The binder covers a mixed surface of a YecA family protein from Pseudomonadota: a tryptophan-bearing loop bordered by acidic residues, a hydrophobic patch on neighboring helices, and a second, largely polar loop. It is a nanobody, and residues are numbered sequentially along each chain, not by an antibody convention. All structures and outcomes described here are computed predictions, with no experimental measurement behind them.

Target sequence: MNKGVLAQATVRASEALDAVYRAFEMPAPSRIEGCPCCIDTRGTDVLLATPLREISGMALWRYVSGAFLTVGDEQDFRYLLPRILDVSVSDPANANNPEIVLGKLSLAGWDSWPPHEKAVIEMFVGAWFELALASDLAEADEGWIGWDAESVLCGAARAGVQLDRWLLRLAAPDAAPVLANIRDRFPRKPSGFWEDVPCAFHAVRVFLDQGRA

Starting nanobody: QVQLVESGGGSVQAGGSLRLSCAASGQTFGIRTMGWFRQAPGKEREGVAALNPSSGSTYYADSVKGRFTVSLDNAKNTVYLQMNSLKPEDTALYYCAARGWSLTLTSREERFSYWGQGTQVTVSA

Predicted structure:
Amino acid sequence: MNKGVLAQATVRASEALDAVYRAFEMPAPSRIEGCPCCIDTRGTDVLLATPLREISGMALWRYVSGAFLTVGDEQDFRYLLPRILDVSVSDPANANNPEIVLGKLSLAGWDSWPPHEKAVIEMFVGAWFELALASDLAEADEGWIGWDAESVLCGAARAGVQLDRWLLRLAAPDAAPVLANIRDRFPRKPSGFWEDVPCAFHAVRVFLDQGRA
Amino acid sequence: QVQLVESGGGSVQAGGSLRLSCAASGQTFGIRTMGWFRQAPGKEREGVAALNPSSGSTYYADSVKGRFTVSLDNAKNTVYLQMNSLKPEDTALYYCAARGWSLTLTSREERFSYWGQGTQVTVSA
């Protein structure tokens, strides 16, 4: 039952991802700039020499973690973005969590991007949340605790995405085991990646507490 | 990649204690979940305990709740499993495993991409 839901969520995330690939289709930039003392420029050259859909999570790791701090600009980030999102859900060698990946959207200033680009990204982030929720539910069936939905929720907050519909989704009966786990473990004060988004953290805290009263 | 090395297994009488260690090396910052599994002879491998390194959240199988504690030393990249009040049914080969961020894999063992070699725990009556 929950494995079928996971399979459906996987297909929907793949479809949303294909739309991101189409919306951000562009020629590879000629180079990616970075601080020479902090980034091996030869590593970034590999990203441009490899076909976009073949770049591994291992190859992308340092670029993503350093983007808008020590490496890259908006143009190369937009070129790589579809693949960055792709490896984030599918590549076991990916080392960047949803909070880091989605936080880079805010650093890129994506709020000012063309409406159709924002729309496909928001659709994918929503599909990512549903995939993470389905994954957590499947793990709960196996007697384990999944934390992926909470991680994507935090990442979405860091991207500036409104969480209201996602919190309502967690309140649905089929999501009850995941909501219960979040309720048991969600911190009382902003910590970790939530420290950057205290207003969104507070909204989640209020939502979780209201369900008890 | 990530390498995991378990240690601390051994033989103990029922009611005794052991502490297992799992030292992680390599690109450990990409680990989503550290987990302990066990497999008794003739049985399927089962999850015992897990820890989320980012939040510190923990999970325990019902059979070990209150007796086992999982913890993390970030400075040493080492996860511990403190096993108290051991019972003969805890006898098994214990594995440390680490899960990355892929969500599209359908089985828990596929999602846990890195596994140690295992350390034997034997509890005699």

The first candidate carries Phe29Val in CDR1, where the phenylalanine rests against target Trp61 and Ala95. Its rank is essentially unchanged, so the starting design remains the running best. Valine keeps only the Trp61 contact, suggesting that the full ring is dispensable.

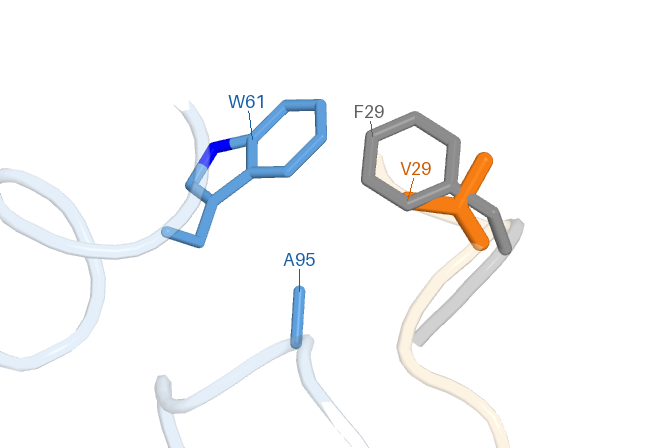
Phe29Val, with the old side chain in gray, the new one in orange, and target Trp61 and Ala95 in blue. Here and below, any dashes link polar atoms that lie close in one sampled model; the discussion ignores those that don't recur across predictions.

Arg32Gln replaces a CDR1 arginine that lies against target Trp147 and Asp148, hydrogen bonding to the backbone of the former and forming a salt bridge with the latter. The candidate ranks better and becomes the running best. Glutamine hydrogen bonds to both residues, so a compact neutral amide may fit here better than a long cation.

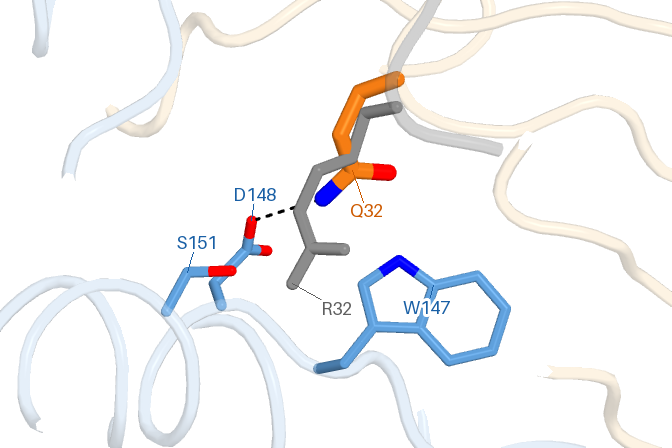
Arg32Gln beside target Trp147, Asp148 and Ser151.

In CDR3, Thr106Arg alters a residue that only grazes target Lys3 and Leu6. Predicted binding is weaker. Arginine merely brushes Leu6, while binder residues 102 to 104 lose contacts with target Ser90, Val89 and Thr10. Despite new contacts with target Asp91 and Asn96, the bulkier residue probably disturbs the loop's fit.

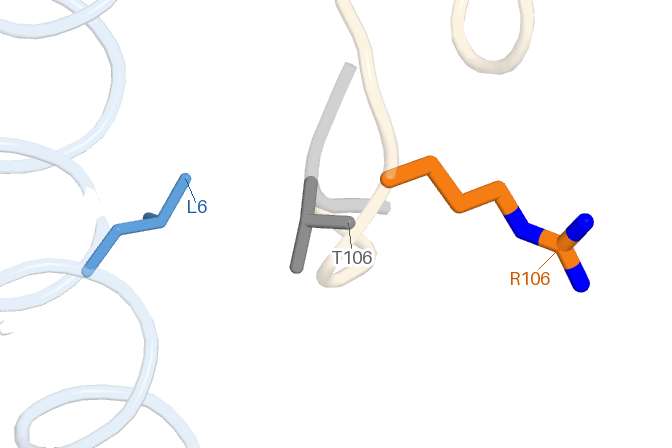
Thr106Arg near target Leu6.

Gln32Lys exchanges the glutamine bonded to target Trp147 and Asp148 for a cation. The edit is computed to be unfavorable. A salt bridge to Asp148 replaces the hydrogen bonds, supporting the idea that bonding geometry matters more here than charge.

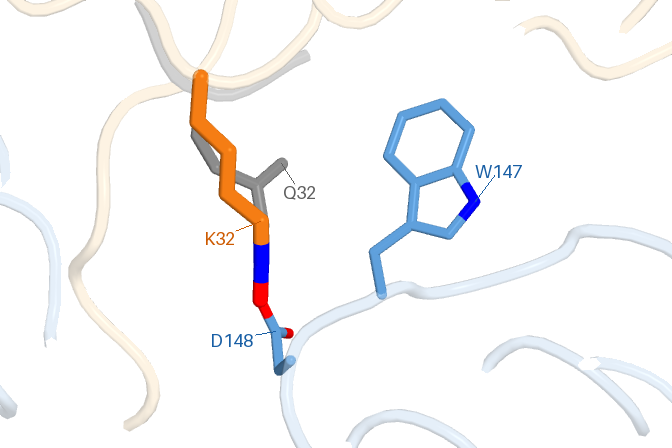
Gln32Lys with target Trp147 and Asp148.

Gln27Tyr places a ring at a CDR1 position touching target Met58. The candidate ranks about level with the running best and is not retained. Tyrosine keeps Met58 and adds packing and a hydrogen bond to the backbone at target Ala93, but binder Phe29 loses target Ala95, which may offset the gain.

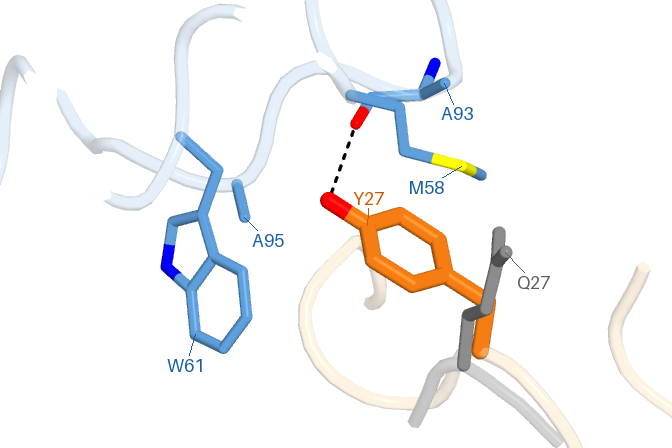
Gln27Tyr among target Met58, Trp61, Ala93 and Ala95.

Arg99Gln neutralizes a CDR3 residue that forms salt bridges with target Glu139 and Asp148. Predicted binding is far weaker, and the nanobody cannot be placed reliably on the target. A positive charge between these carboxylates appears to anchor the complex.

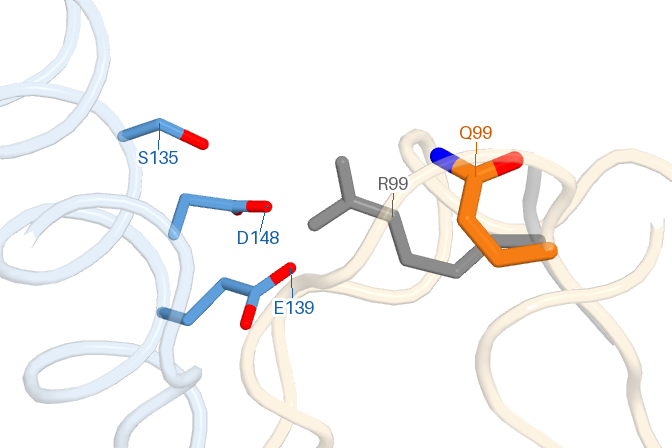
Arg99Gln, overlaid on the earlier design's pose, with target Ser135, Glu139 and Asp148.

Thr33Asn changes a CDR1 threonine that sits against target Trp147. This candidate ranks far worse, and its binding geometry is uncertain. Threonine's branched shape and methyl group may suit the indole, or support the loop, in a way that asparagine cannot.

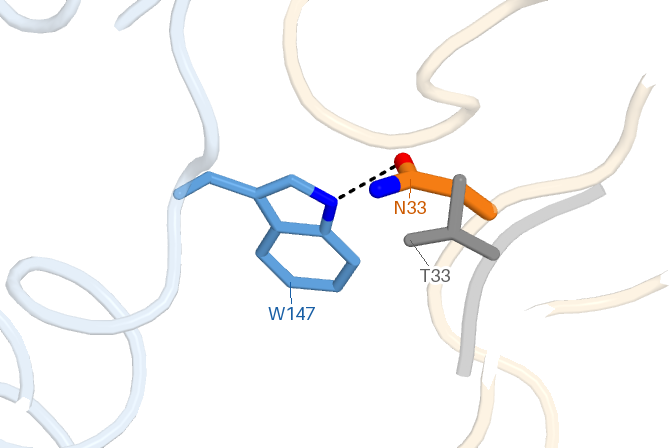
Thr33Asn next to target Trp147.

Phe112His affects a CDR3 ring in only marginal contact with target Glu139 and Trp144. It is computed to be unfavorable. Histidine makes no persistent contact, and although binder Ala50 gains target Trp147, binder residues 102 to 104 lose interactions. The phenylalanine may serve mainly to brace CDR3.

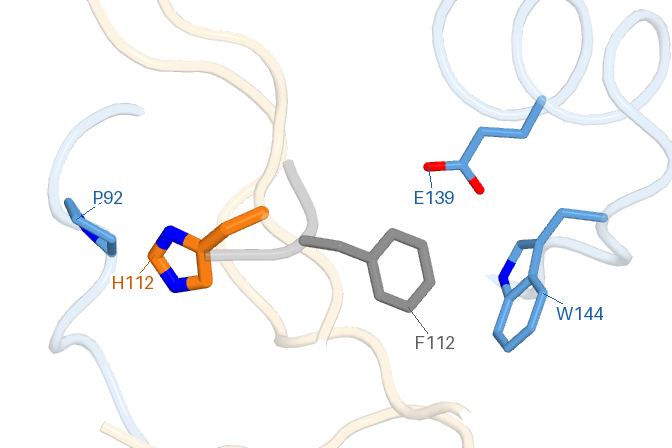
Phe112His with target Pro92, Glu139 and Trp144.

In CDR2, Leu51Gln makes polar a residue that scarcely reaches target Trp147. The candidate ranks far worse and yields no dependable model of the complex. So slight a contact does not explain this; the leucine more likely supports the nanobody's own fold.

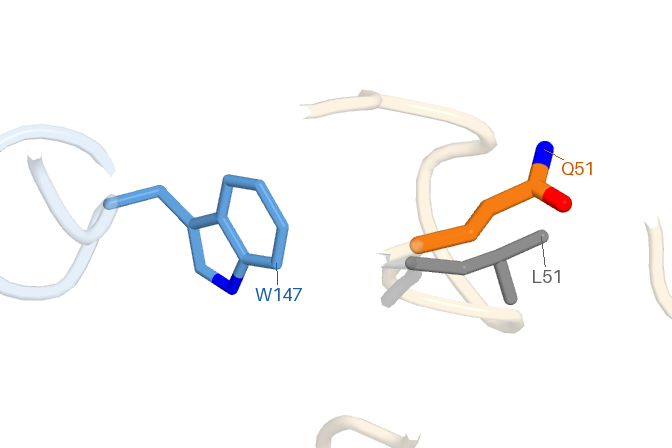
Leu51Gln, superposed on the earlier design's pose, near target Trp147.

Ser102Thr adds a methyl group to a CDR3 serine that hydrogen bonds to the backbone of target Val89 and Ser90 and lies against Ser90 and Pro92. Predicted binding weakens. Threonine touches target residues 89 to 92 but bonds to the Asp91 backbone instead, and binder Leu103, Thr104 and Arg108 lose contacts. Branching plausibly shifts a closely fitted loop.

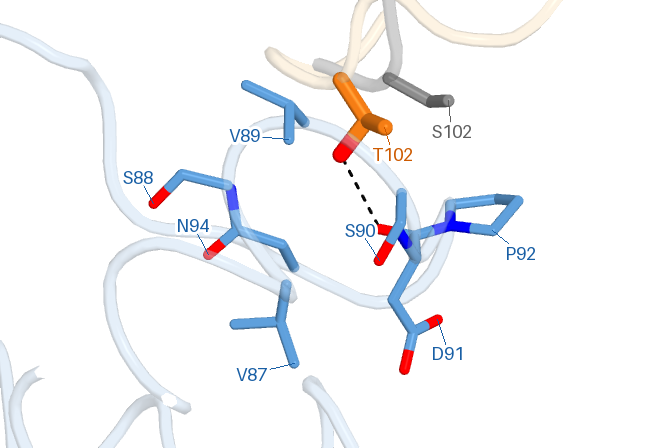
Ser102Thr alongside target Val89, Ser90, Asp91 and Pro92.

Ser57Thr makes the same substitution in CDR2, where the serine touches target Trp147. It ranks worse. Threonine retains Trp147 and also reaches target Arg185, so the contacts offer no clear explanation.

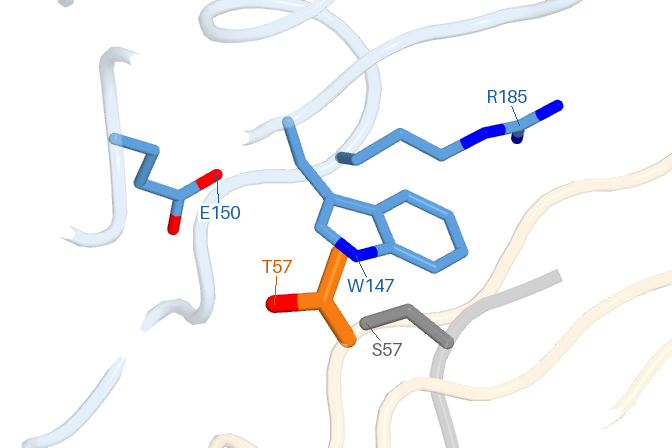
Ser57Thr with target Trp147, Glu150 and Arg185.

Leu103Phe enlarges a CDR3 residue that nestles against target Leu131, Ala132 and Asp148 and shares a backbone hydrogen bond with Val89. The edit is computed to be unfavorable. The ring adds packing against target Val89 and Trp128, but the hydrogen bond disappears and binder Ser102 no longer rests on target Ser90. Phenylalanine may be too bulky for the loop to settle as before.

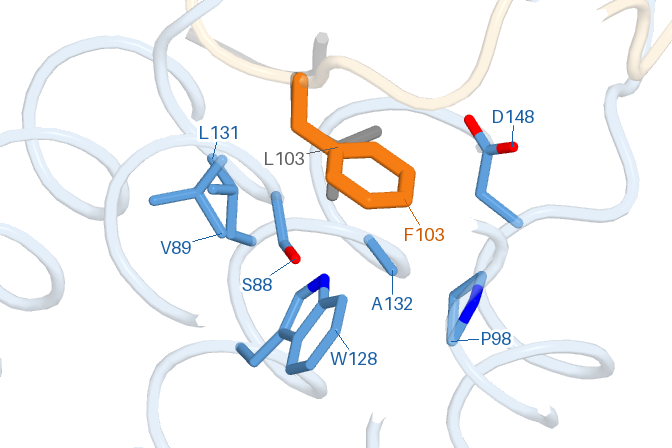
Leu103Phe among target Val89, Trp128, Leu131, Ala132 and Asp148.

Leu51Lys puts a positive charge in place of the leucine at the fringe of target Trp147. Predicted binding is much weaker, with no well-defined placement of the binder. As with glutamine, a loss of internal hydrophobic packing is the likely cause.

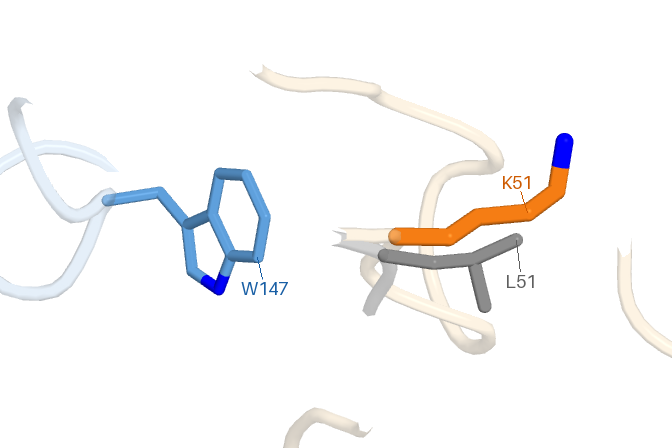
Leu51Lys, overlaid on the earlier design's pose, with target Trp147.

Tyr59Phe removes the hydroxyl from a CDR2 ring lying against target Trp144. The candidate ranks better and is carried forward as the running best. Phenylalanine contacts both Trp144 and Ile145, a nonpolar pair that probably favors a plain ring. Binder Arg108 also gains a salt bridge to target Glu139, while some packing against target Ser90 and Glu142 is lost.

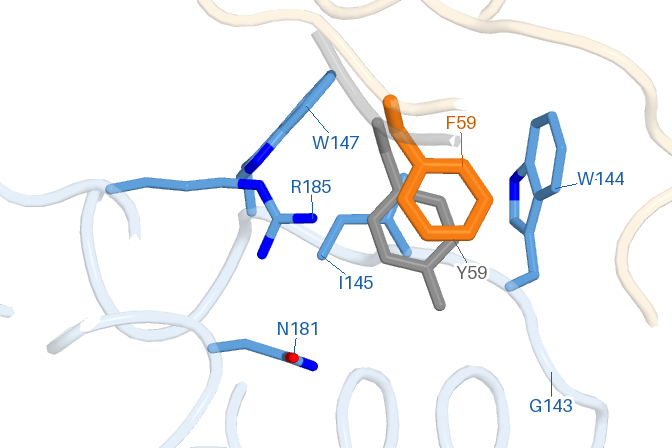
Tyr59Phe near target Gly143, Trp144, Ile145 and Arg185.

Asn52Arg lengthens and charges a CDR2 residue that touches target Trp147. Predicted binding is stronger, making this the running best. Arginine keeps Trp147, forms salt bridges with target Glu99 and Glu150, and hydrogen bonds to Ser151. Elsewhere, backbone hydrogen bonds to target Arg185 and Asn94 appear as the one from binder Leu103 to target Val89 is lost. Reaching the acidic pair probably accounts for much of the gain.

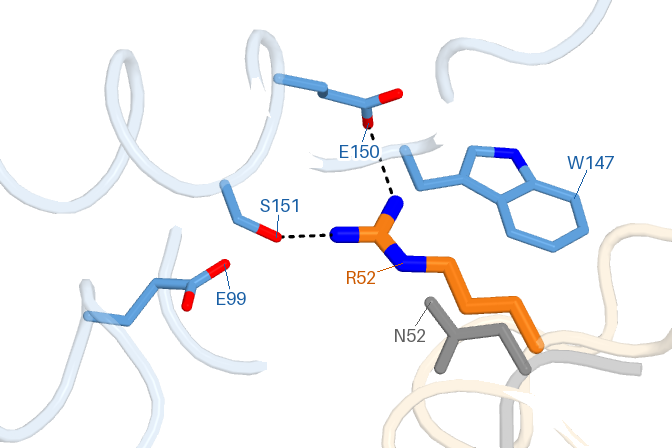
Asn52Arg with target Glu99, Trp147, Glu150 and Ser151.

Phe29Leu replaces the CDR1 ring, which now rests on target Trp61 alone. The rank hardly moves, and phenylalanine stays. Leucine only skims Trp61 and Ala95, while CDR3 regains its bond to target Val89 and gives up contacts with Asp91 and Asn94. The position again seems tolerant of smaller hydrophobic residues.

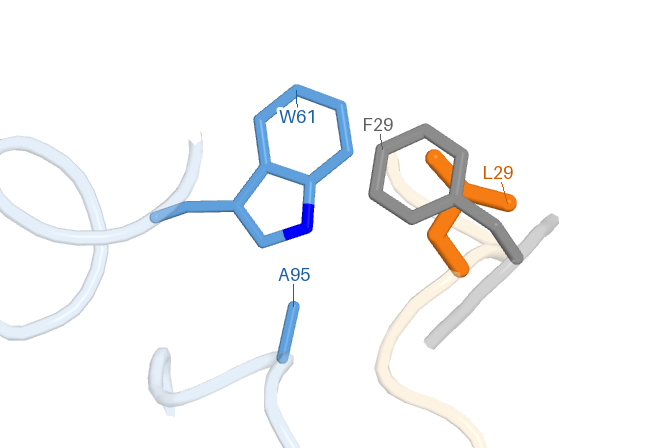
Phe29Leu beside target Trp61 and Ala95.

Leu51Asp introduces a negative charge where leucine lightly brushes target Trp147. It is computed to be strongly unfavorable. Aspartate has no lasting target contact, and amid several rearrangements binder Arg52 loses its salt bridge to target Glu99. Since neutral polar, positive and negative replacements all fare badly, the likely common cause is lost hydrophobic support beneath CDR2.

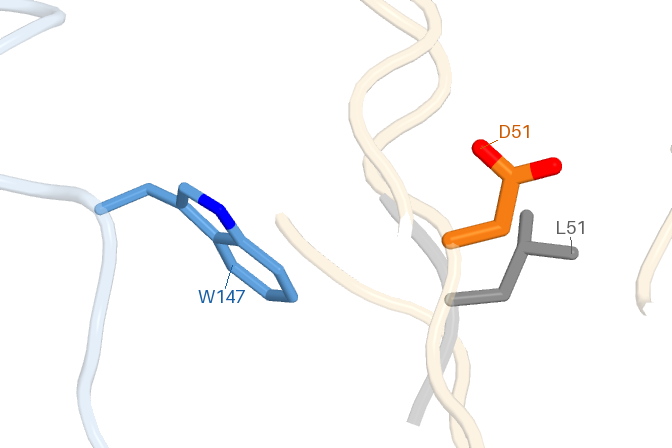
Leu51Asp near target Trp147.

The best design overall combines Arg32Gln, Tyr59Phe and Asn52Arg. It ranks far better than the starting nanobody, and its interface is predicted with confidence.

Final nanobody: QVQLVESGGGSVQAGGSLRLSCAASGQTFGIQTMGWFRQAPGKEREGVAALRPSSGSTFYADSVKGRFTVSLDNAKNTVYLQMNSLKPEDTALYYCAARGWSLTLTSREERFSYWGQGTQVTVSA

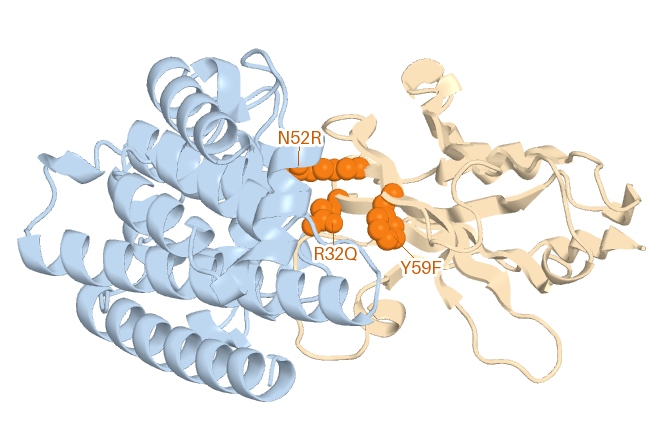
The final complex, with the target in pale blue, the binder in pale orange, and the side chains that differ from the start as orange spheres.

The predictions favor a binder that surrounds the target's Trp144 to Trp147 loop and pairs selectively with the acids nearby. On the binder, this means a nonpolar ring at position 59 against target Trp144 and Ile145, and threonine at 33 and serine at 57 against target Trp147. Arginine suits position 99, facing target Asp148, and position 52, reaching target Glu99 and Glu150, whereas position 32 does best with a neutral hydrogen-bonding amide. In CDR3, unbranched Ser102 fits the target backbone, and Leu103 fits the patch at target Leu131 and Ala132.

The same predictions argue against added bulk at binder positions 57, 102, 103 and 106, even where it creates new contacts, and against more polar replacements for Leu51 and Phe112, which appear to support the binding loops from within. Binder positions 27 and 29 tolerate the edits tried but gain nothing from them.